Q: What surface of the target does this binder cover?

A: The target is a FLYWCH-type domain-containing protein from Trichinella, possibly a single domain of it. The binder, a 63-residue helical miniprotein, lays its first two helices across the target's strands and adjoining loops, where exposed aromatic rings lie among lysines and arginines. All structures and binding outcomes here are computed estimates, not measurements.

Q: The target sequence is: MADVPELRLVQNRCGGMSLVHEGRAYKLKRAGRQKYWRCSKDKKGCGGAIWTNLDVTSVIKQNDHIESCPVDEHLAYKMEKRQF

The starting binder is: EDIDIDAMSDAELEELAFALLREIMDSSSDGSEKNKYINLIDEAIDSGDYKKAVKYAIEALKQ

Predicted structure:
Amino acid sequence: MADVPELRLVQNRCGGMSLVHEGRAYKLKRAGRQKYWRCSKDKKGCGGAIWTNLDVTSVIKQNDHIESCPVDEHLAYKMEKRQF
Amino acid sequence: EDIDIDAMSDAELEELAFALLREIMDSSSDGSEKNKYINLIDEAIDSGDYKKAVKYAIEALKQ
């Protein structure tokens, strides 16, 4: 089965873009031939990361989060509503 | 593969650093060591020091 995980781009309060995927938020670190996203909890030691295509429509590769990194299945909704 | 990072342009080093970072994410290393290297590589990339990022990435892949 070709599983297409949900990738949502949410504009954060600082005007940047956050990626929300499987209940976790990521910040864009690099936009080269692929986009590299790091978990927003990276300063707390989380190595969670995602590589996407430039259009942010598919996941090329990802690295697992640390065990203590929270998951919130409703995170995209919460972030989108907070922008209002 | 023999990599001469001193002969590489910034664009080549940047692409290599991110390619090696993806390879590290494929590695079976347990999380604390892998996360340490990922954080070191990420800090080097943020500062624009792609030679350092590649150096850390190569070191991580030897673990």

How do they meet?

A: On binder helix 1, F18, L21, R22 and M25 gather over target Y36 and W51, while D26 pairs with target K61. On helix 2, N39, D42 and D46 make polar contacts around target R38 and K29. Each variant makes replacements in the binder and is compared with the best design so far, on which it is built.

Q: Give a verdict on E14L with N35L: tighter, looser, or the same binding?

A: Far looser, by prediction. Binder E14 on helix 1 rests against target R30, and N35 on helix 2 grazes target G45, G47, N63 and I66. With leucines there, no reliable bound arrangement emerges. Losing polar groups may hurt, but neither replacement is isolated.

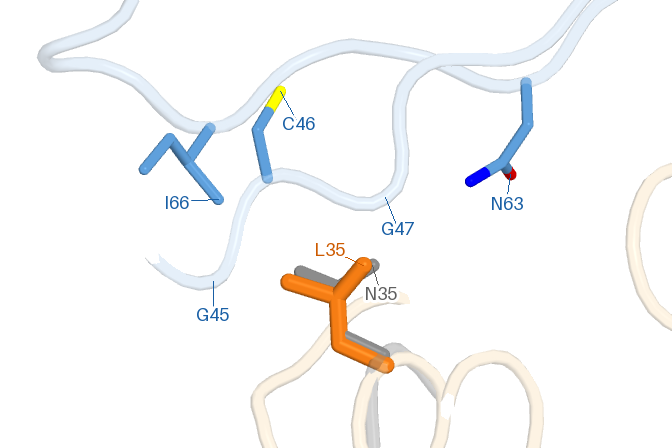
N35L is overlaid on the earlier pose near target G45, G47, N63 and I66, with the old side chain gray, the new one orange and target residues blue. The close-ups each come from a single predicted structure, whose polar contacts are dashed; the discussion ignores those that don't recur across predictions.

Q: After E15R, R22H and D42A, does the binder hold the target more or less avidly?

A: Less avidly, the prediction suggests, and its placement becomes uncertain. Originally, binder E15 forms a salt bridge with target R33, R22 lies on target W51, and binder D42 pairs with target K29 and R38. Removing acids that face a basic surface is a plausible cause.

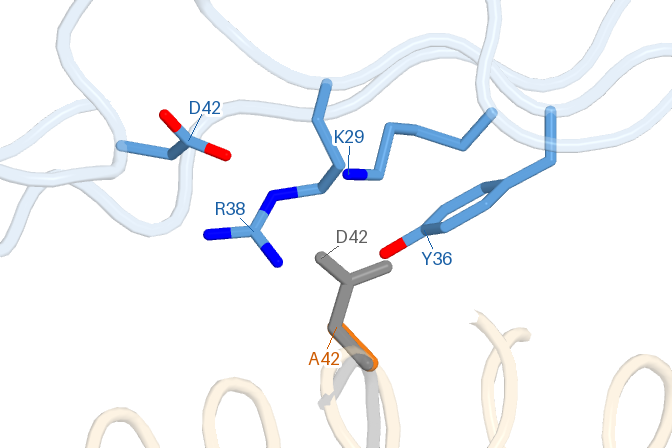
Binder D42A is overlaid on the earlier pose beside target K29, Y36, R38 and D42.

Q: Which direction does affinity move with M25W, N39Y and D46Y?

A: Downward, as computed, with no dependable pose. Binder M25 nestles among target Y36, A49, W51 and N63, N39 hydrogen-bonds to target R38, and D46 pairs with target K29. Large rings may crowd the methionine's site while sacrificing those polar links.

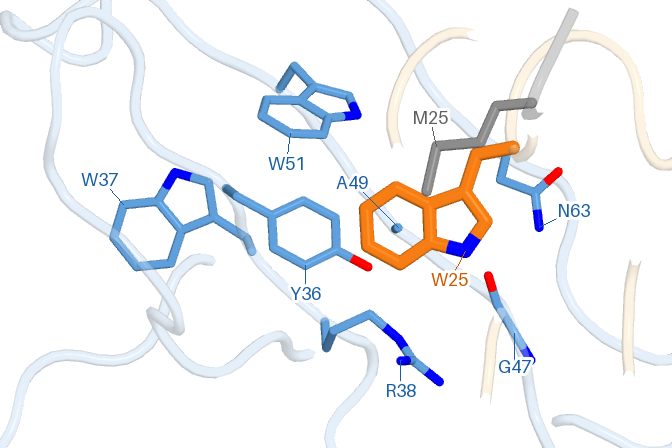
M25W is overlaid on the earlier pose among target Y36, A49, W51 and N63.

Q: Is binding tighter, looser or the same with I5V?

A: About the same, in the model. Binder position 5 lies in a loop, and neither side chain keeps contact with the target.

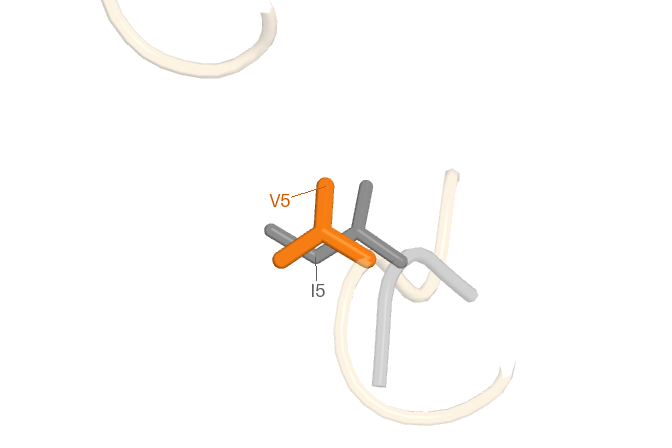
I5V is shown with the old binder overlaid on the new pose and no target residue nearby.

Q: Do F18N, M25K and N35K make it bind more or less avidly?

A: Far less avidly, by prediction, and the binder finds no convincing position. Binder F18, which covers target R30, Y36 and W51, turns polar along with M25, while the lightly engaged N35 gains a charge. This probably strips hydrophobic cover from the target's rings and brings positive charge to an already basic surface.

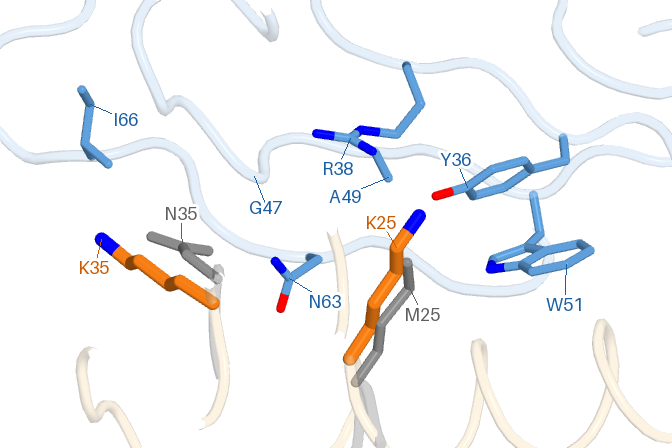
M25K and N35K are overlaid on the earlier pose near target Y36, R38, W51 and N63.

Q: Where does affinity go with I5V, F18Y and K62A?

A: Its predicted value hardly moves, so the starting binder remains the best design so far. Binder Y18 covers the same residues as phenylalanine, while position 5 and position 62, on helix 3, make no lasting contact. Binder D42 gains a hydrogen bond to target Y36 and loses both its bridge to target K29 and its closeness to the target's own D42.

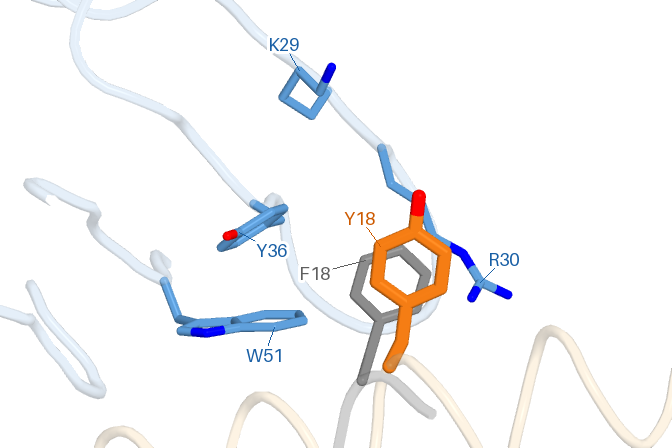
F18Y is shown beside target K29, R30, Y36 and W51.

Q: What is the verdict on F18Y, R22Y and G31K?

A: Tighter, as modelled, and all three are carried forward. Binder Y18 keeps the old contacts. Y22 extends beyond target W51 to target I60 and K61, as suits a broad ring lying on nonpolar surface. On helix 2, K31 forms a salt bridge with target D64, where glycine has no steady partner. Binder M25 also reaches target K61, and D46 pairs with target K43. The credit cannot be assigned to one replacement.

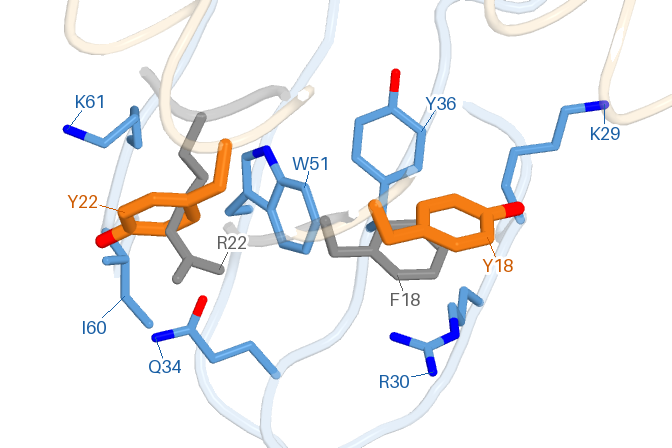
F18Y and R22Y are shown with target R30, Y36, W51, I60 and K61.

Q: After Y18F and K34E, does it bind more or less avidly?

A: Apparently neither; predicted binding looks unchanged. Either ring at binder position 18 covers the same patch, and position 34 on helix 2 only brushes target N63 with either charge. Binder K31 loses its salt bridge while E15 regains one with target R33, among other small shifts. The hydroxyl of Y18 seems dispensable.

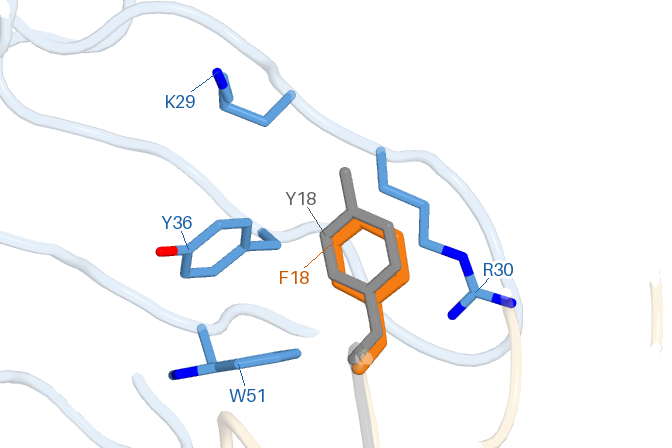
Y18F is shown beside target K29, R30, Y36 and W51.

Q: Which way does E15D move affinity?

A: Nowhere much, by prediction. Binder E15 on helix 1 only skims target R30 in this design, and the shorter aspartate forms a salt bridge with it. Such a pair may gain little over contact with water.

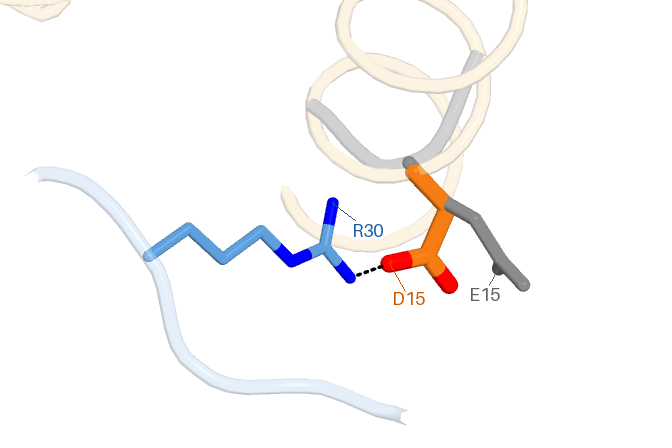
E15D is shown next to target R30.

Q: Tighter, looser or the same with Y22F?

A: About the same, as computed. Binder F22 still lies against target W51, I60 and K61, suggesting that the ring matters more than its hydroxyl. The bridge from binder D46 to target K43 disappears without evident cost.

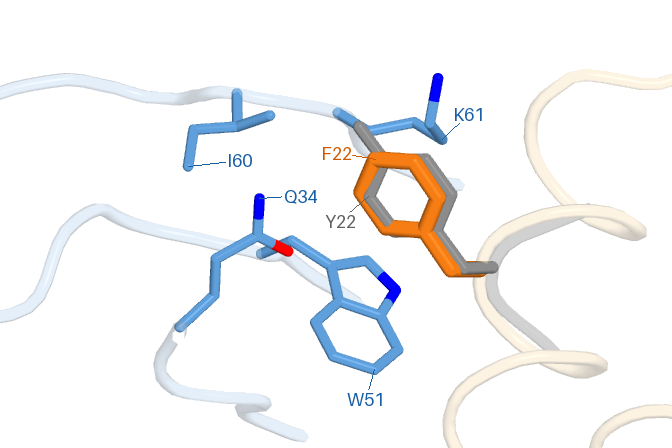
Y22F is shown with target Q34, W51, I60 and K61.

Q: With E14I and E15Q, is binding more or less avid?

A: Neither, the model suggests. Both binder positions graze target R30 before and after, and binder D46 again lets go of target K43. These helix 1 acids appear peripheral.

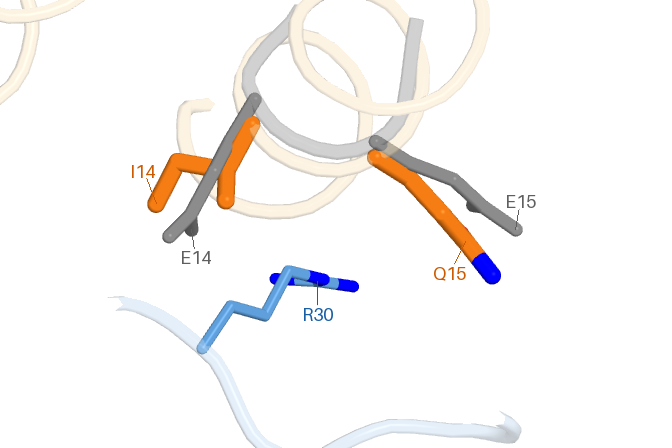
E14I and E15Q are shown near target R30.

Q: Which direction does affinity take with N35W?

A: Downward, by prediction. In the best design so far, binder N35 hydrogen-bonds to the backbone of target G45 and G47. Tryptophan instead leans on target G47, H65 and I66 and bonds to the backbone of target D64. A small amide seems to fit this glycine-rich loop in a way that added bulk cannot make up for.

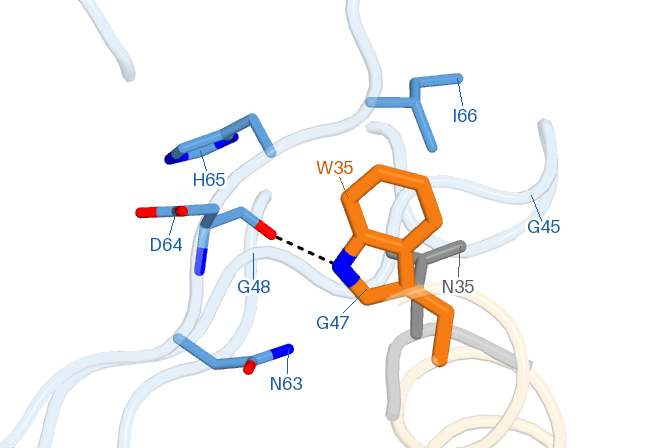
N35W is shown among target G45, G47, D64, H65 and I66.

Q: And the verdict on I38D?

A: Much the same predicted binding. Binder I38 on helix 2 sits against target R38 and N63, whereas aspartate hydrogen-bonds to that N63. Binder Y22 adds a backbone hydrogen bond to target K61, and M25 reaches target Q62. These gains may offset the lost packing.

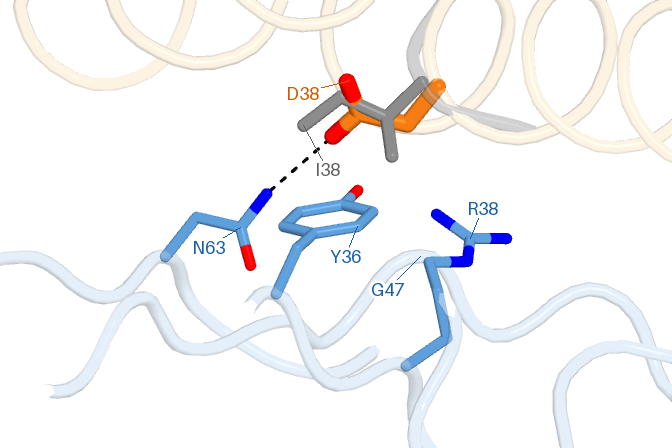
I38D is shown with target Y36, R38, G47 and N63.

Q: After L21Y and K31L, does it bind more or less avidly?

A: Far less avidly, as modelled, with no trustworthy pose. Binder L21 on helix 1 presses on target Y36, and tyrosine may be too large there. K31L removes the bridge to target D64, but losing that bridge is tolerated in an earlier variant, so suspicion leans toward L21Y.

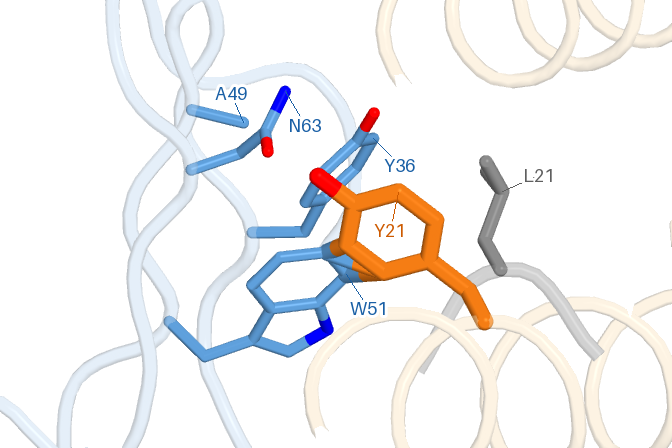
L21Y is shown among target Y36, A49, W51 and N63.

Q: Where does affinity move with E1S and D26G?

A: Sharply upward, by prediction, making this the best design so far. Binder position 1, on the terminal loop, has no lasting contact either way. D26 on helix 1 packs and forms a salt bridge with target K61, which glycine hardly reaches, and binder D46 loses its bridge to target K43. The contacts do not explain the gain, and neither replacement is tested alone.

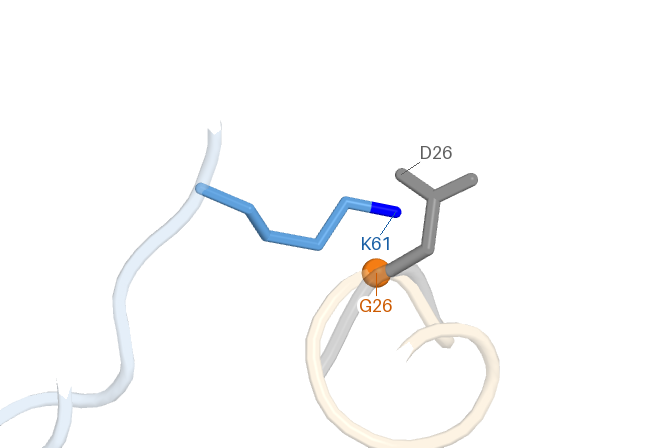
D26G is shown beside target K61.

Q: Is it tighter, looser or the same with E15D and E43Y?

A: About the same, in the prediction. Binder D15 again turns a glancing contact with target R30 into a salt bridge, while position 43 on helix 2 engages nothing steadily before or after. Binder D46 also comes near the like charge of target D42.

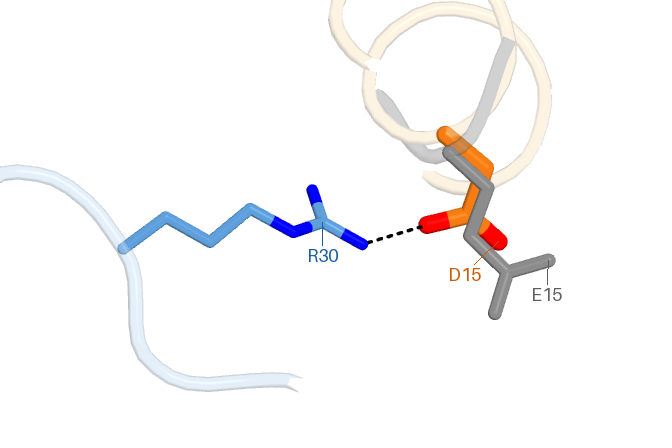
E15D is shown with target R30.

Q: Do L21W, K34S and I38Y leave it binding more or less avidly?

A: Far less avidly, as computed, and the binder cannot be placed with confidence. Binder K34 is only in faint contact with target N63, but L21 rests on target Y36, and I38 on target R38 and N63. Big rings probably overfill one or both of those sites.

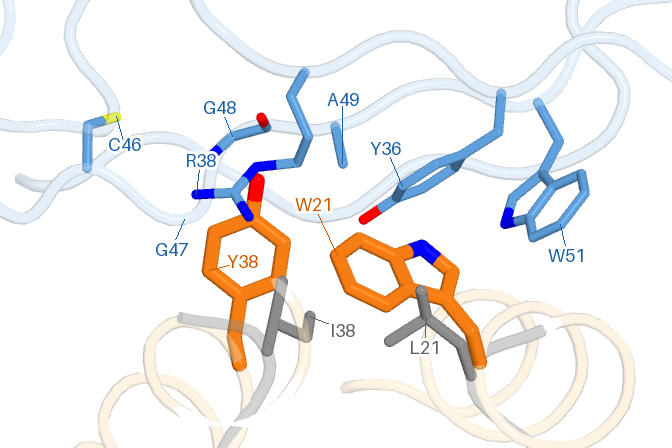
I38Y and L21W are overlaid on the earlier pose near target Y36, R38, A49 and W51.

Q: Which way does affinity go with E14V and E15D?

A: It is expected to stay roughly put. Binder position 14 still just skims target R30, D15 bridges to that arginine once more, and binder D42 loses its packing against target Y36. Again the added salt bridge brings no evident benefit.

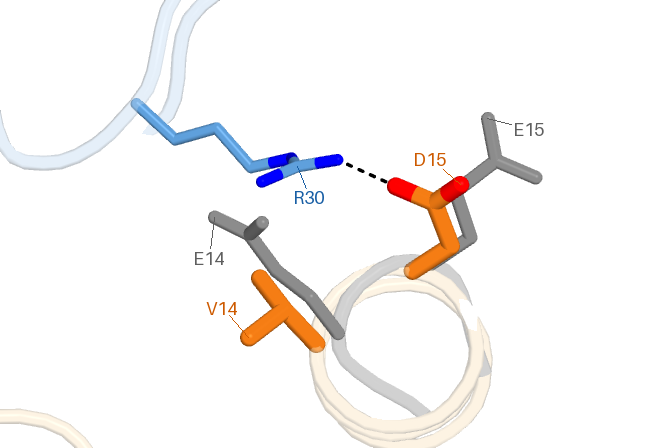
E15D and E14V are shown near target R30.

Q: Give a verdict on S29L: tighter, looser, or the same?

A: Tighter, by prediction, and the replacement is kept. Binder position 29 lies in the loop between helices 1 and 2, and neither serine nor leucine holds a target contact, so the contacts offer no explanation. An effect on the loop's shape is conceivable.

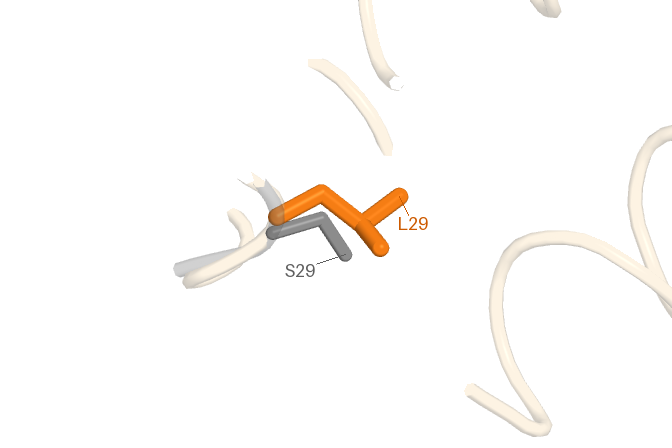
S29L is shown with no target residue close enough to draw.

Q: Which design is best overall?

A: The one carrying E1S, F18Y, R22Y, D26G, S29L and G31K. It is predicted to bind far better than the starting binder, with a confidently modelled interface. Its sequence is: SDIDIDAMSDAELEELAYALLYEIMGSSLDKSEKNKYINLIDEAIDSGDYKKAVKYAIEALKQ

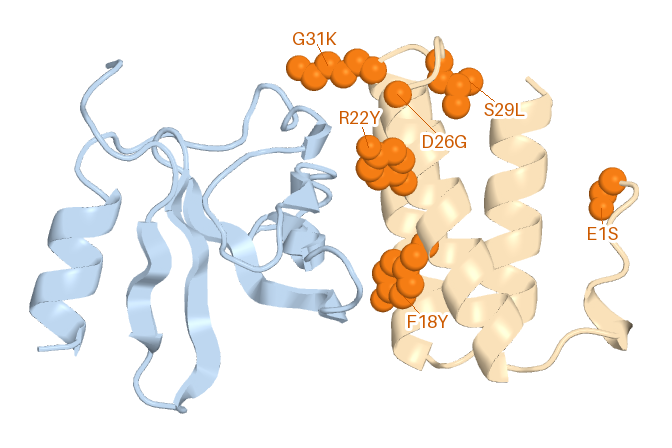
The final complex is shown with the target pale blue, the binder pale orange and the side chains that differ from the start as orange spheres.

Q: What does this target want from a binder?

A: The predictions favor a hydrophobic face on helix 1 over target Y36, A49, W51, I60 and K61. That means aromatic rings at binder positions 18 and 22, where phenylalanine and tyrosine do about equally well, with leucine at 21 and methionine at 25. They also favor leucine at 29, and glycine at 26 together with serine at 1, for reasons the contacts do not reveal.

On helix 2, they favor compact polar groups and acids: binder N35 against the backbone of target G45 and G47, N39 and D42 at target R38, and D46 at target K29. Binder position 38 accepts isoleucine or aspartate.

Extra salt bridges from binder position 15 bring little predicted gain. The things to avoid are tryptophan at binder position 35 and, judging only from combined replacements, large rings at 21, 25 or 38, polar side chains in place of the ring at 18 and the methionine at 25, and loss of the acids facing target K29 and R38.